# Editing an antibody against a bacterial cupin protein

The target is a bacterial cupin type-1 domain-containing protein: MLNVLQGIPYQAEGMGKRKLVDEKHLLVMQIALRAGQAVPQHNANSNVHLLVLSGEVTVTIDNDGHMLKQGDLLAVAFKSAMSIKNIGAQEATFLVIKTPNPCEMQK

The starting binder is an antibody Fv: VH: QVQLVQSGAEVKKPGASVKVSCKASGYTFTDYTIVWVRQAPGQGLEWMGDLHPKTGFTFYSENFKGRVTMTRDTSTSTVYMELSSLRSEDTAVYYCARVGKNSSFFEHWGQGTLVTVSS VL: DIQMTQSPSSLSASVGDRVTITCQASQDIIDFLSWYQQKPGKAPKLLIYYAIQLEDGVPSRFSGSGSGQDYTLTISSLQPEDFATYYCLQDLDKPYTFGQGTKLEIK

A model of the two together, with the target as the first chain:
Amino acid sequence: MLNVLQGIPYQAEGMGKRKLVDEKHLLVMQIALRAGQAVPQHNANSNVHLLVLSGEVTVTIDNDGHMLKQGDLLAVAFKSAMSIKNIGAQEATFLVIKTPNPCEMQK
Amino acid sequence: QVQLVQSGAEVKKPGASVKVSCKASGYTFTDYTIVWVRQAPGQGLEWMGDLHPKTGFTFYSENFKGRVTMTRDTSTSTVYMELSSLRSEDTAVYYCARVGKNSSFFEHWGQGTLVTVSS
Amino acid sequence: DIQMTQSPSSLSASVGDRVTITCQASQDIIDFLSWYQQKPGKAPKLLIYYAIQLEDGVPSRFSGSGSGQDYTLTISSLQPEDFATYYCLQDLDKPYTFGQGTKLEIK
Repeated sequence: MLNVLQGIPYQAEGMGKRKLVDEKHLLVMQIALRAGQAVPQHNANSNVHLLVLSGEVTVTIDNDGHMLKQGDLLAVAFKSAMSIKNIGAQEATFLVIKTPNPCEMQK
Repeated sequence: QVQLVQSGAEVKKPGASVKVSCKASGYTFTDYTIVWVRQAPGQGLEWMGDLHPKTGFTFYSENFKGRVTMTRDTSTSTVYMELSSLRSEDTAVYYCARVGKNSSFFEHWGQGTLVTVSS
Repeated sequence: DIQMTQSPSSLSASVGDRVTITCQASQDIIDFLSWYQQKPGKAPKLLIYYAIQLEDGVPSRFSGSGSGQDYTLTISSLQPEDFATYYCLQDLDKPYTFGQGTKLEIK
């Protein structure tokens, strides 16, 4: 059993990240952003759900912006362009839930 | 201290199979994924696949097209990689490695096992 | 599959030199990039993970930088023990793929 609110991998430079689940049908990553940090734009390599555990982040999907706060769950479709920024003053952490594991999207 | 000790060098003929062992110590065996990487003489590194020891779950590179099987024995903290239908281009050093905690980068490596495939 | 291209393929340098080695991914890998050092007849050794994070026990003269598709390993003041082959690895998506290597030789 892992408590995802314990030992959150915030970094002085760059995003923090850790892999929580890596299975055929499911990949779960946790991302940790200090104030001003970001996940740069990239294409979703599976069907993604973002779940904010604490803090707030701004998510851009293609050209549409979304403000997410604690408890918000947002779907991001496969191949969508996605970027995530913490423009607030506080730390933020969220889950990136991928179904299936991206390696299964090529089968 | 984390340690991965691999079985000794092997010489095989084309068409045979080889099974390389990787015995882990110094950590909780079932908590970390083991990967296999090979390196042909004078060449770069190639990821072959990984095994999750708790579940036995595996992911294989398509480059081996059903020729590779990875297994584990939790009672001996040992991972095995078997490569079948060997070809001369399978001559390589085969490494096991353990990923970092909650990650997929290759933090600790075994010493390597040379497999030579010759007629 | 994500292709990783290292440059240069080989490089000659003197003790005390500052050395840079680059790795380019065929798509954005969002800092899922690690660097390894390999000496002849030895297993690779992890230096840097998540693009910029120094592995415990690795000398501080090693550093990583970059983002997106372009990443750099820097050795700030080359030591005799640093003559080796260096590889990058992307671990964003399976199959995990290495760069082809950069051989660093003594001048």

Numbering runs sequentially along each chain. Binder residues are marked heavy or light, and all others belong to the target. Both the structures and the changes in binding are computed by a model, not measured.

The site centers on a basic target strand, Lys17, Arg18 and Lys19, followed by acidic Asp22 and Glu23. The binder's CDR-L1 and CDR-L2 loops gather around Lys17, while CDR-H3 meets Arg18 and Lys19. CDR-H2 and CDR-L3 reach Asp22 and Cys103.

## 1. Heavy Val99 to Glu, light Leu92 to Phe

This variant brings a large predicted gain and becomes the parent sequence, the base for further edits. Heavy Val99 has no steady contact, whereas glutamate forms a salt bridge with target Lys19, despite lying near acidic Asp22. Light Leu92 only grazes Asn45, but the broader phenylalanine rests against both His42 and Asn45. Either edit may help offset the contacts lost by heavy Phe59 and light Tyr96.

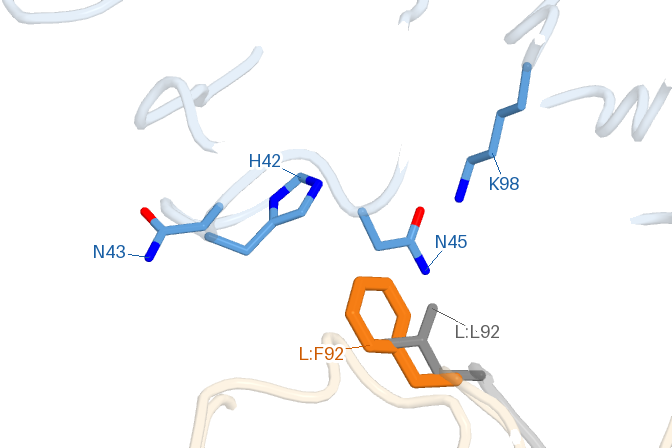
Light Leu92 (gray) to Phe (orange), with target His42, Asn43, Asn45 and Lys98 in blue. Throughout, dashed lines are the polar contacts of just the one model drawn; a bond that most other predictions lack is treated as absent in the text.

## 2. Heavy Ser104 to Asp, light Phe32 to Met

The pair ranks far worse than the parent sequence. Before editing, heavy Ser104 hydrogen-bonds to target Lys19, and light Phe32 lies against Lys17 and Met29. The variant cannot be placed reliably, so its contacts are unknown. Adding an acid near a lysine does not guarantee a predicted gain.

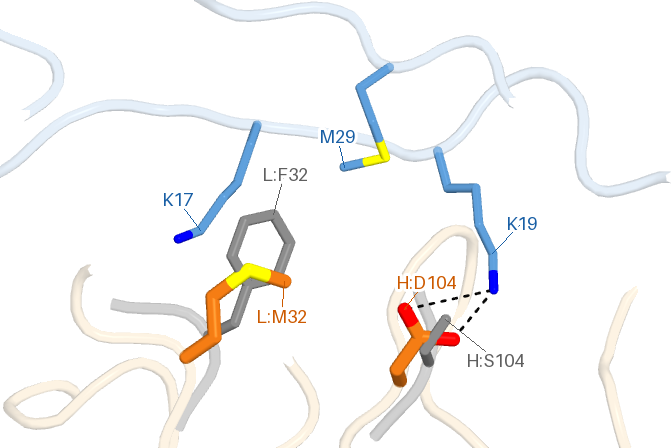
Light Phe32 to Met and heavy Ser104 to Asp, with target Lys17, Lys19 and Met29.

## 3. Light Tyr50 to Pro

This edit is expected to hurt greatly. The CDR-L2 tyrosine leans on target Lys17, which proline hardly reaches. Light Ile30 also loses its backbone hydrogen bond to Lys17, and light Gln53 lets go of Gln11 and Glu13. Proline restricts the backbone, so it may disturb its neighbors as well as removing contact surface.

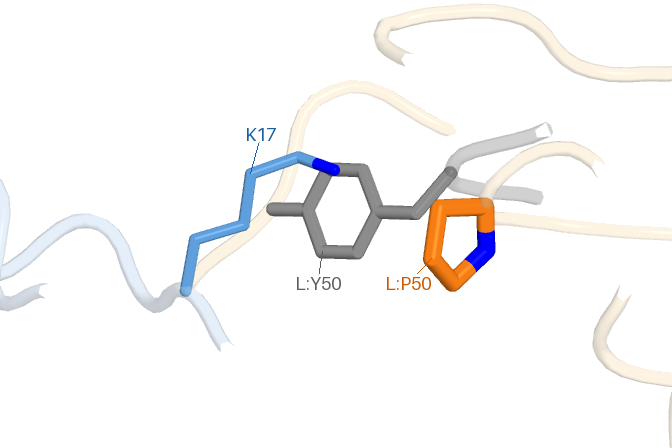
Light Tyr50 to Pro beside target Lys17.

## 4. Light Tyr50 to Asn, light Gln53 to Glu

The variant ranks about level, and the parent sequence stays. Asparagine still sits against target Lys17, suggesting that a ring is not essential here. Glutamate gives up light Gln53's hydrogen bonds to Gln11 and the Glu13 backbone. Renewed contacts from heavy Phe59 to Glu23 and Lys24 may compensate.

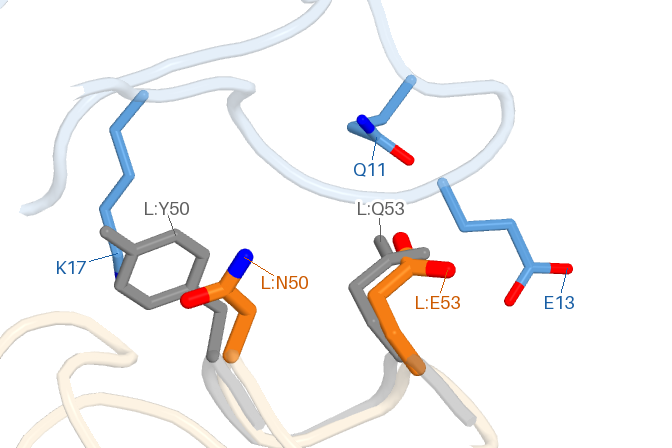
Light Tyr50 to Asn and light Gln53 to Glu, with target Gln11, Glu13 and Lys17.

## 5. Heavy Phe57 to Tyr, light Ile30 to Phe

The calculation strongly disfavors these edits. Heavy position 57 shifts from target Lys24 and Cys103 to Glu23. Light position 30 keeps its contacts with Lys17 and His42, but light Asp31 loses its backbone bond to Lys17, and light Gln53 leaves Gln11 and Glu13. Added bulk at either position may displace the light-chain loops.

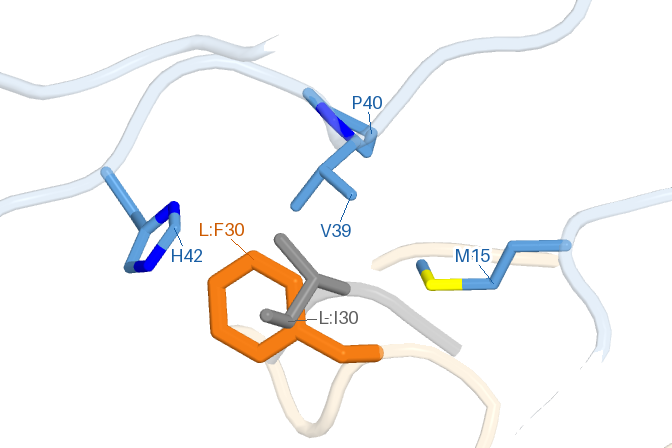
Light Ile30 to Phe among target Met15, Val39, Pro40 and His42.

## 6. Light Asp31 to Arg, light Phe32 to His

A large predicted loss follows. In the parent sequence, both CDR-L1 residues engage target Lys17, the aspartate through its backbone and the phenylalanine through packing. The variant has no dependable bound arrangement. Positive charge near a lysine could be responsible, as could the smaller, more polar ring.

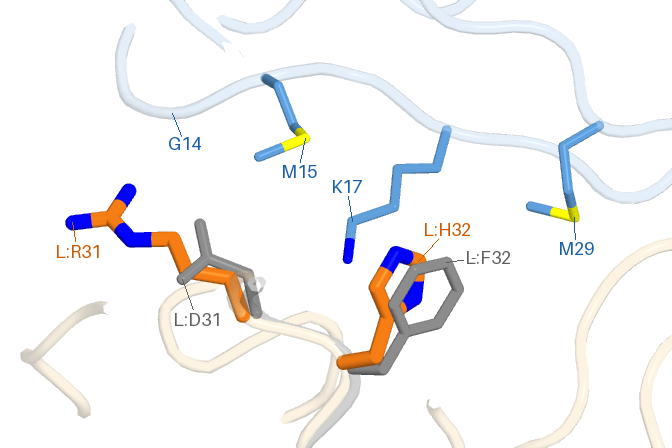
Light Asp31 to Arg and light Phe32 to His, laid onto the parent sequence's pose, with target Gly14, Met15, Lys17 and Met29.

## 7. Heavy Glu99 to Phe, light Ile52 to Gly

This variant is far inferior by the score. Phenylalanine cannot make heavy Glu99's salt bridge to target Lys19, and glycine has no side chain to replace light Ile52 against Glu13. Either loss could matter, but the modelled complex is too uncertain to show new contacts.

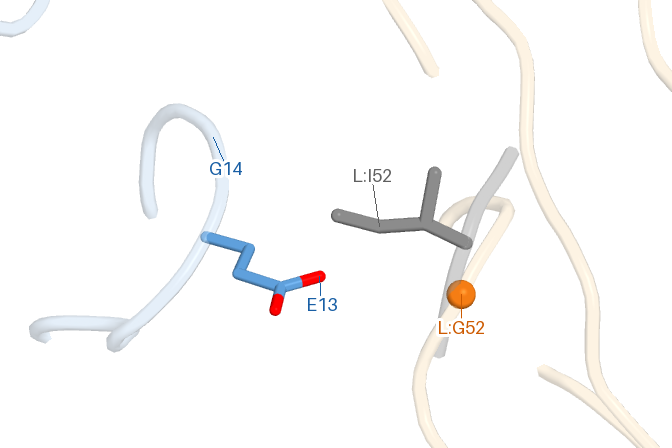
Light Ile52 to Gly near target Glu13 and Gly14.

## 8. Light Tyr50 to Met, light Gln53 to Asn

Together these edits rank far worse. The original residues contact target Lys17, Gln11 and Glu13, while their replacements cannot be located with confidence. Variant 4 tolerates changes at both positions, so the particular replacements seem to matter, perhaps methionine's flexibility or the shorter reach at light position 53.

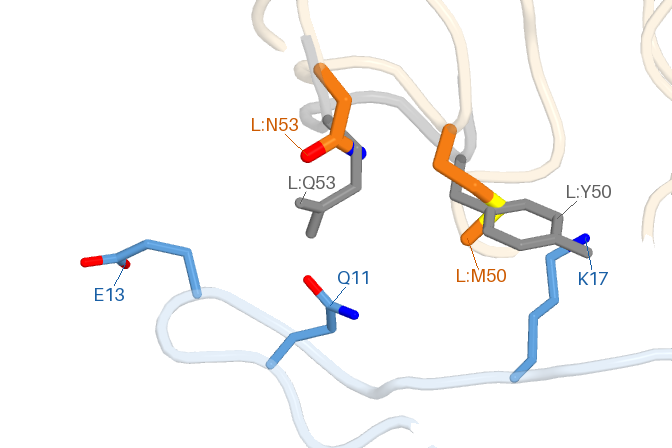
Light Tyr50 to Met and light Gln53 to Asn, with target Gln11, Glu13 and Lys17.

## 9. Light Asp93 to Ser

The predicted loss is large. This CDR-L3 aspartate forms a salt bridge with target Lys107, whereas serine merely brushes Asn45 and Pro102. The position may need negative charge or more reach than serine offers, though that does not make this particular bridge essential.

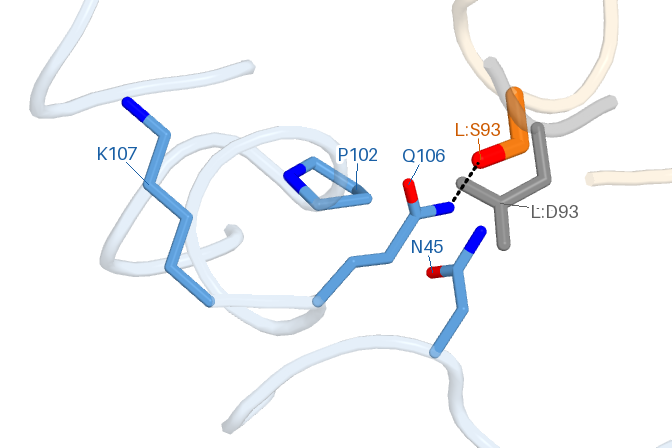
Light Asp93 to Ser, with target Asn45, Pro102, Gln106 and Lys107.

## 10. Light Asp31 to Pro, light Ile52 to Val

These edits are expected to hurt considerably. Light Asp31 bonds to target Lys17 through its backbone, and light Ile52 rests on Glu13. No reliable placement emerges for the variant. Proline might distort CDR-L1, and valine might cover Glu13 less well.

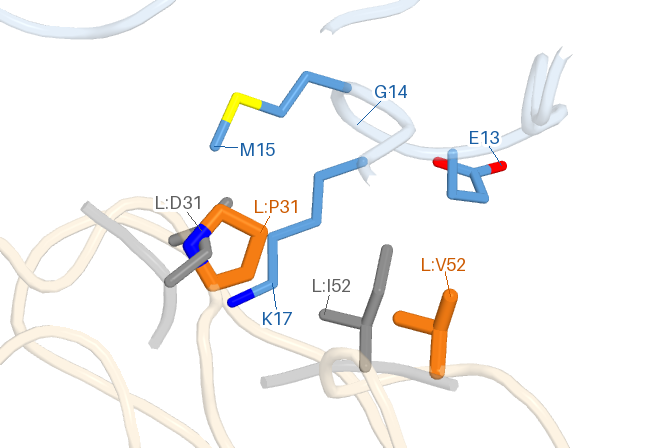
Light Asp31 to Pro and light Ile52 to Val, with target Glu13, Gly14, Met15 and Lys17.

## 11. Light Asp93 to Glu

The calculation favors this edit, which joins the parent sequence. Glutamate keeps the charge and adds one carbon, trading the salt bridge with target Lys107 for a hydrogen bond to Asn45. Heavy His52 meanwhile loses contact with Asp22. Read alongside variant 9, this suggests that the bridge is dispensable if the side chain reaches another polar partner.

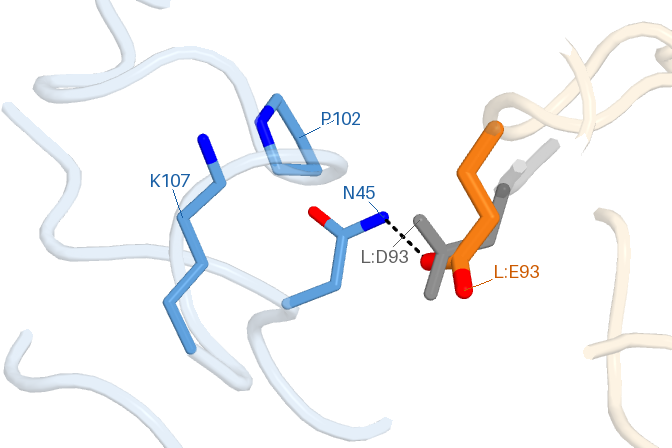
Light Asp93 to Glu, with target Asn45, Pro102 and Lys107.

## 12. Heavy Ser103 to Gly

Predicted binding is essentially unchanged, and the edit is not kept. Both residues make only marginal contact with target Lys19, so this serine's side chain probably contributes little. Elsewhere, heavy Asn102 loses a hydrogen bond to the Lys19 backbone, while heavy Phe59 gains contact with Asp22.

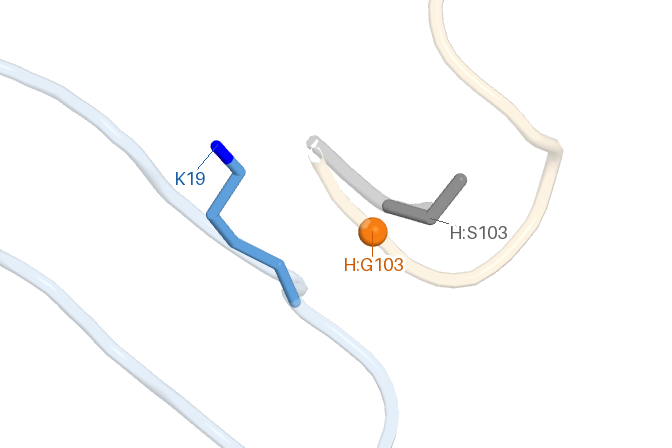
Heavy Ser103 to Gly beside target Lys19.

## 13. Heavy Phe59 to Lys, heavy Ser104 to Asn

The variant ranks far below the parent sequence. Lysine adds a hydrogen bond to the backbone of target Cys103, but asparagine only touches Lys19 where serine hydrogen-bonds to it. Light Lys94 also loses its salt bridge with Asp22, and light Phe92 leaves Asn45. These losses plausibly outweigh the new contacts.

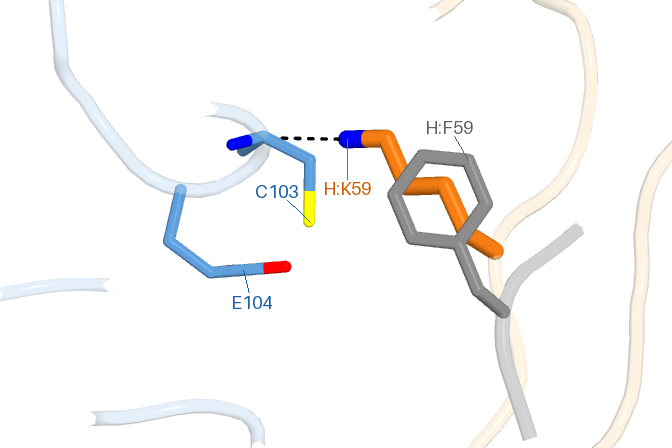
Heavy Phe59 to Lys near target Cys103 and Glu104.

## 14. Light Phe32 to Lys, light Ile52 to Met

This pair is heavily disfavored by the calculation. The original side chains lie against target Lys17, Met29 and Glu13, and the variant's position is unresolved. A lysine facing Lys17 could repel it where a ring offers nonpolar packing, although the methionine may also contribute.

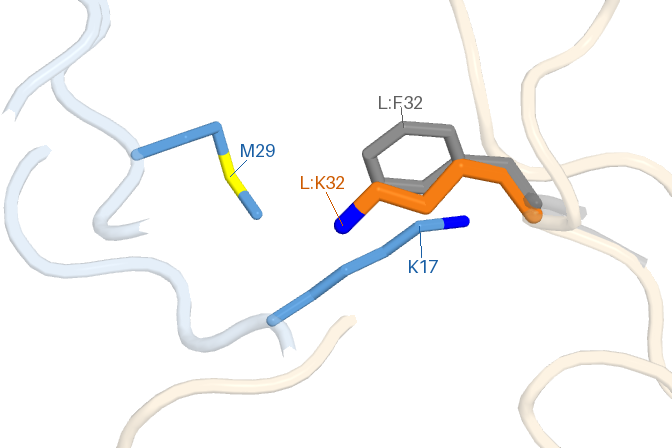
Light Phe32 to Lys, laid onto the parent sequence's pose, with target Lys17 and Met29.

## 15. Heavy Ser104 to Glu, light Tyr96 to His

The result is a large predicted loss. Glutamate replaces serine's hydrogen bond to target Lys19 with a salt bridge, but also approaches Asp22. With heavy Glu99 already at Lys19, another acid may crowd the area with negative charge. Histidine loses light Tyr96's faint contacts with Lys19 and Asp22, so the cause remains open.

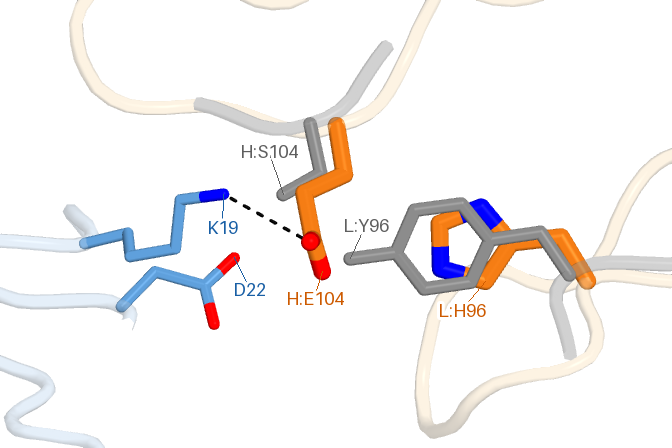
Heavy Ser104 to Glu and light Tyr96 to His, with target Lys19 and Asp22.

## 16. Heavy Ser103 to Leu, light Tyr96 to Trp

By the score, this variant is much inferior. Leucine settles against target Arg18, where serine only skims Lys19. Tryptophan stays at the fringe of Lys19 and drops tyrosine's slight contact with Asp22. Heavy Phe59 and light Tyr50 even gain interactions, so the contacts do not explain the result.

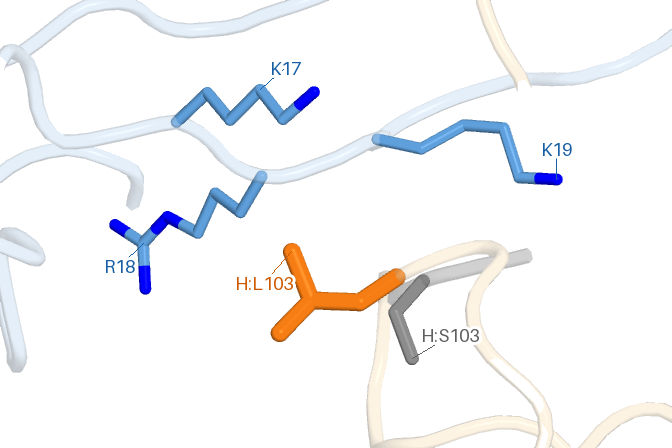
Heavy Ser103 to Leu, with target Lys17, Arg18 and Lys19.

## 17. Heavy Asn102 to Val, light Phe92 to Tyr

The calculation finds little difference, so neither edit is carried forward. Valine preserves the packing against target Arg18 and the backbone-to-backbone bond with Lys19, losing the bond made by asparagine's side chain. Tyrosine keeps the contact with Asn45 and adds a hydrogen bond. The effects may be small or may cancel.

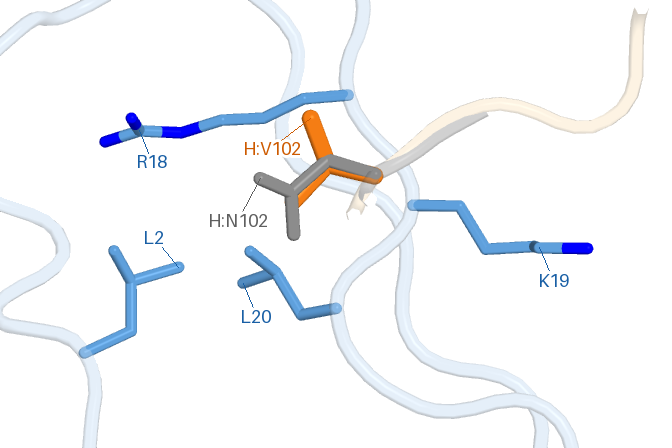
Heavy Asn102 to Val, with target Leu2, Arg18, Lys19 and Leu20.

## 18. Light Phe92 to Trp, light Lys94 to Arg

These edits are expected to help, and both are kept. In the current parent sequence, light Phe92 rests only on target Asn45, while the larger tryptophan spans His42 too. Arginine retains the Asp22 salt bridge and Cys103 contact, despite nearing positive Lys19, and heavy Phe59 gains Asn101. Broader aromatic packing is a plausible explanation, but neither edit is tested alone.

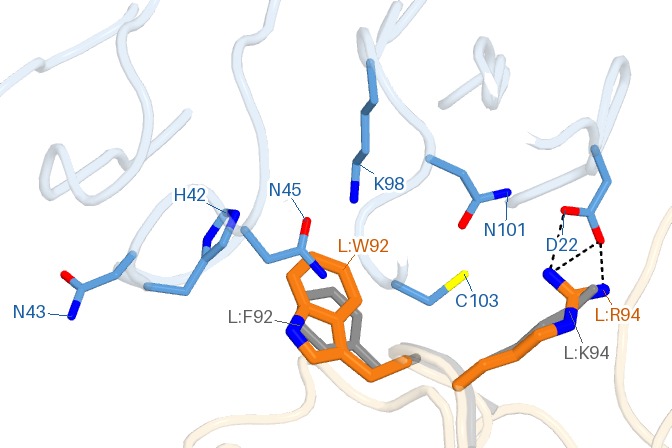
Light Phe92 to Trp and light Lys94 to Arg, with target residues including Asp22, His42, Asn45 and Cys103.

## The resulting design

Variant 18 is the best overall: VH: QVQLVQSGAEVKKPGASVKVSCKASGYTFTDYTIVWVRQAPGQGLEWMGDLHPKTGFTFYSENFKGRVTMTRDTSTSTVYMELSSLRSEDTAVYYCAREGKNSSFFEHWGQGTLVTVSS VL: DIQMTQSPSSLSASVGDRVTITCQASQDIIDFLSWYQQKPGKAPKLLIYYAIQLEDGVPSRFSGSGSGQDYTLTISSLQPEDFATYYCLQDWERPYTFGQGTKLEIK

It carries heavy Val99 to Glu, light Leu92 to Trp, light Asp93 to Glu and light Lys94 to Arg. It ranks far better than the start, with a confidently predicted interface.

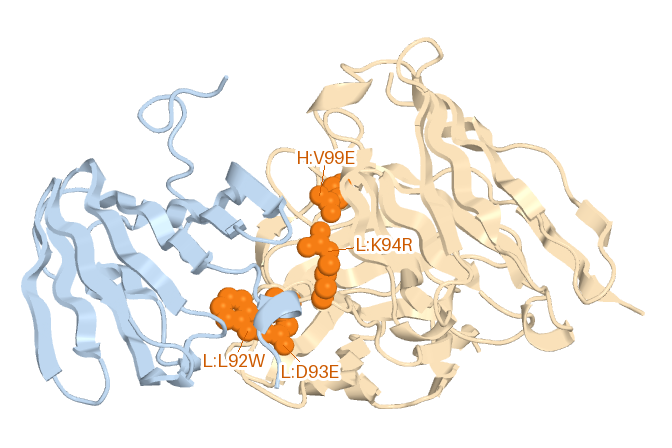
The final complex, with the target pale blue, the binder pale orange and side chains that differ from the start as orange spheres.

## What this target wants

Around target Lys19, the predictions favor an acid at heavy 99, backbone pairing from heavy 102 and a small hydroxyl side chain at heavy 104. In CDR-L3, they favor a broad aromatic at light 92 against His42 and Asn45, glutamate at light 93 reaching Asn45, and a basic residue at light 94 facing Asp22. Of the retained edits, only light Asp93 to Glu shows its predicted benefit in isolation.

The favored designs also keep light Phe32 and light Tyr50 against Lys17, with backbone bonds from light 30 and 31, although asparagine appears tolerable at light 50. Light Ile52 covers Glu13, and the rings of heavy Phe57 and heavy Phe59 cover Glu23 and Lys24.

The predictions argue most directly against proline at light 50 and serine at light 93. Paired edits suggest, less certainly, avoiding positive charge or proline in CDR-L1 near Lys17, added bulk at light 30 or heavy 103, and replacement of light Phe32, light Ile52 or heavy Ser104.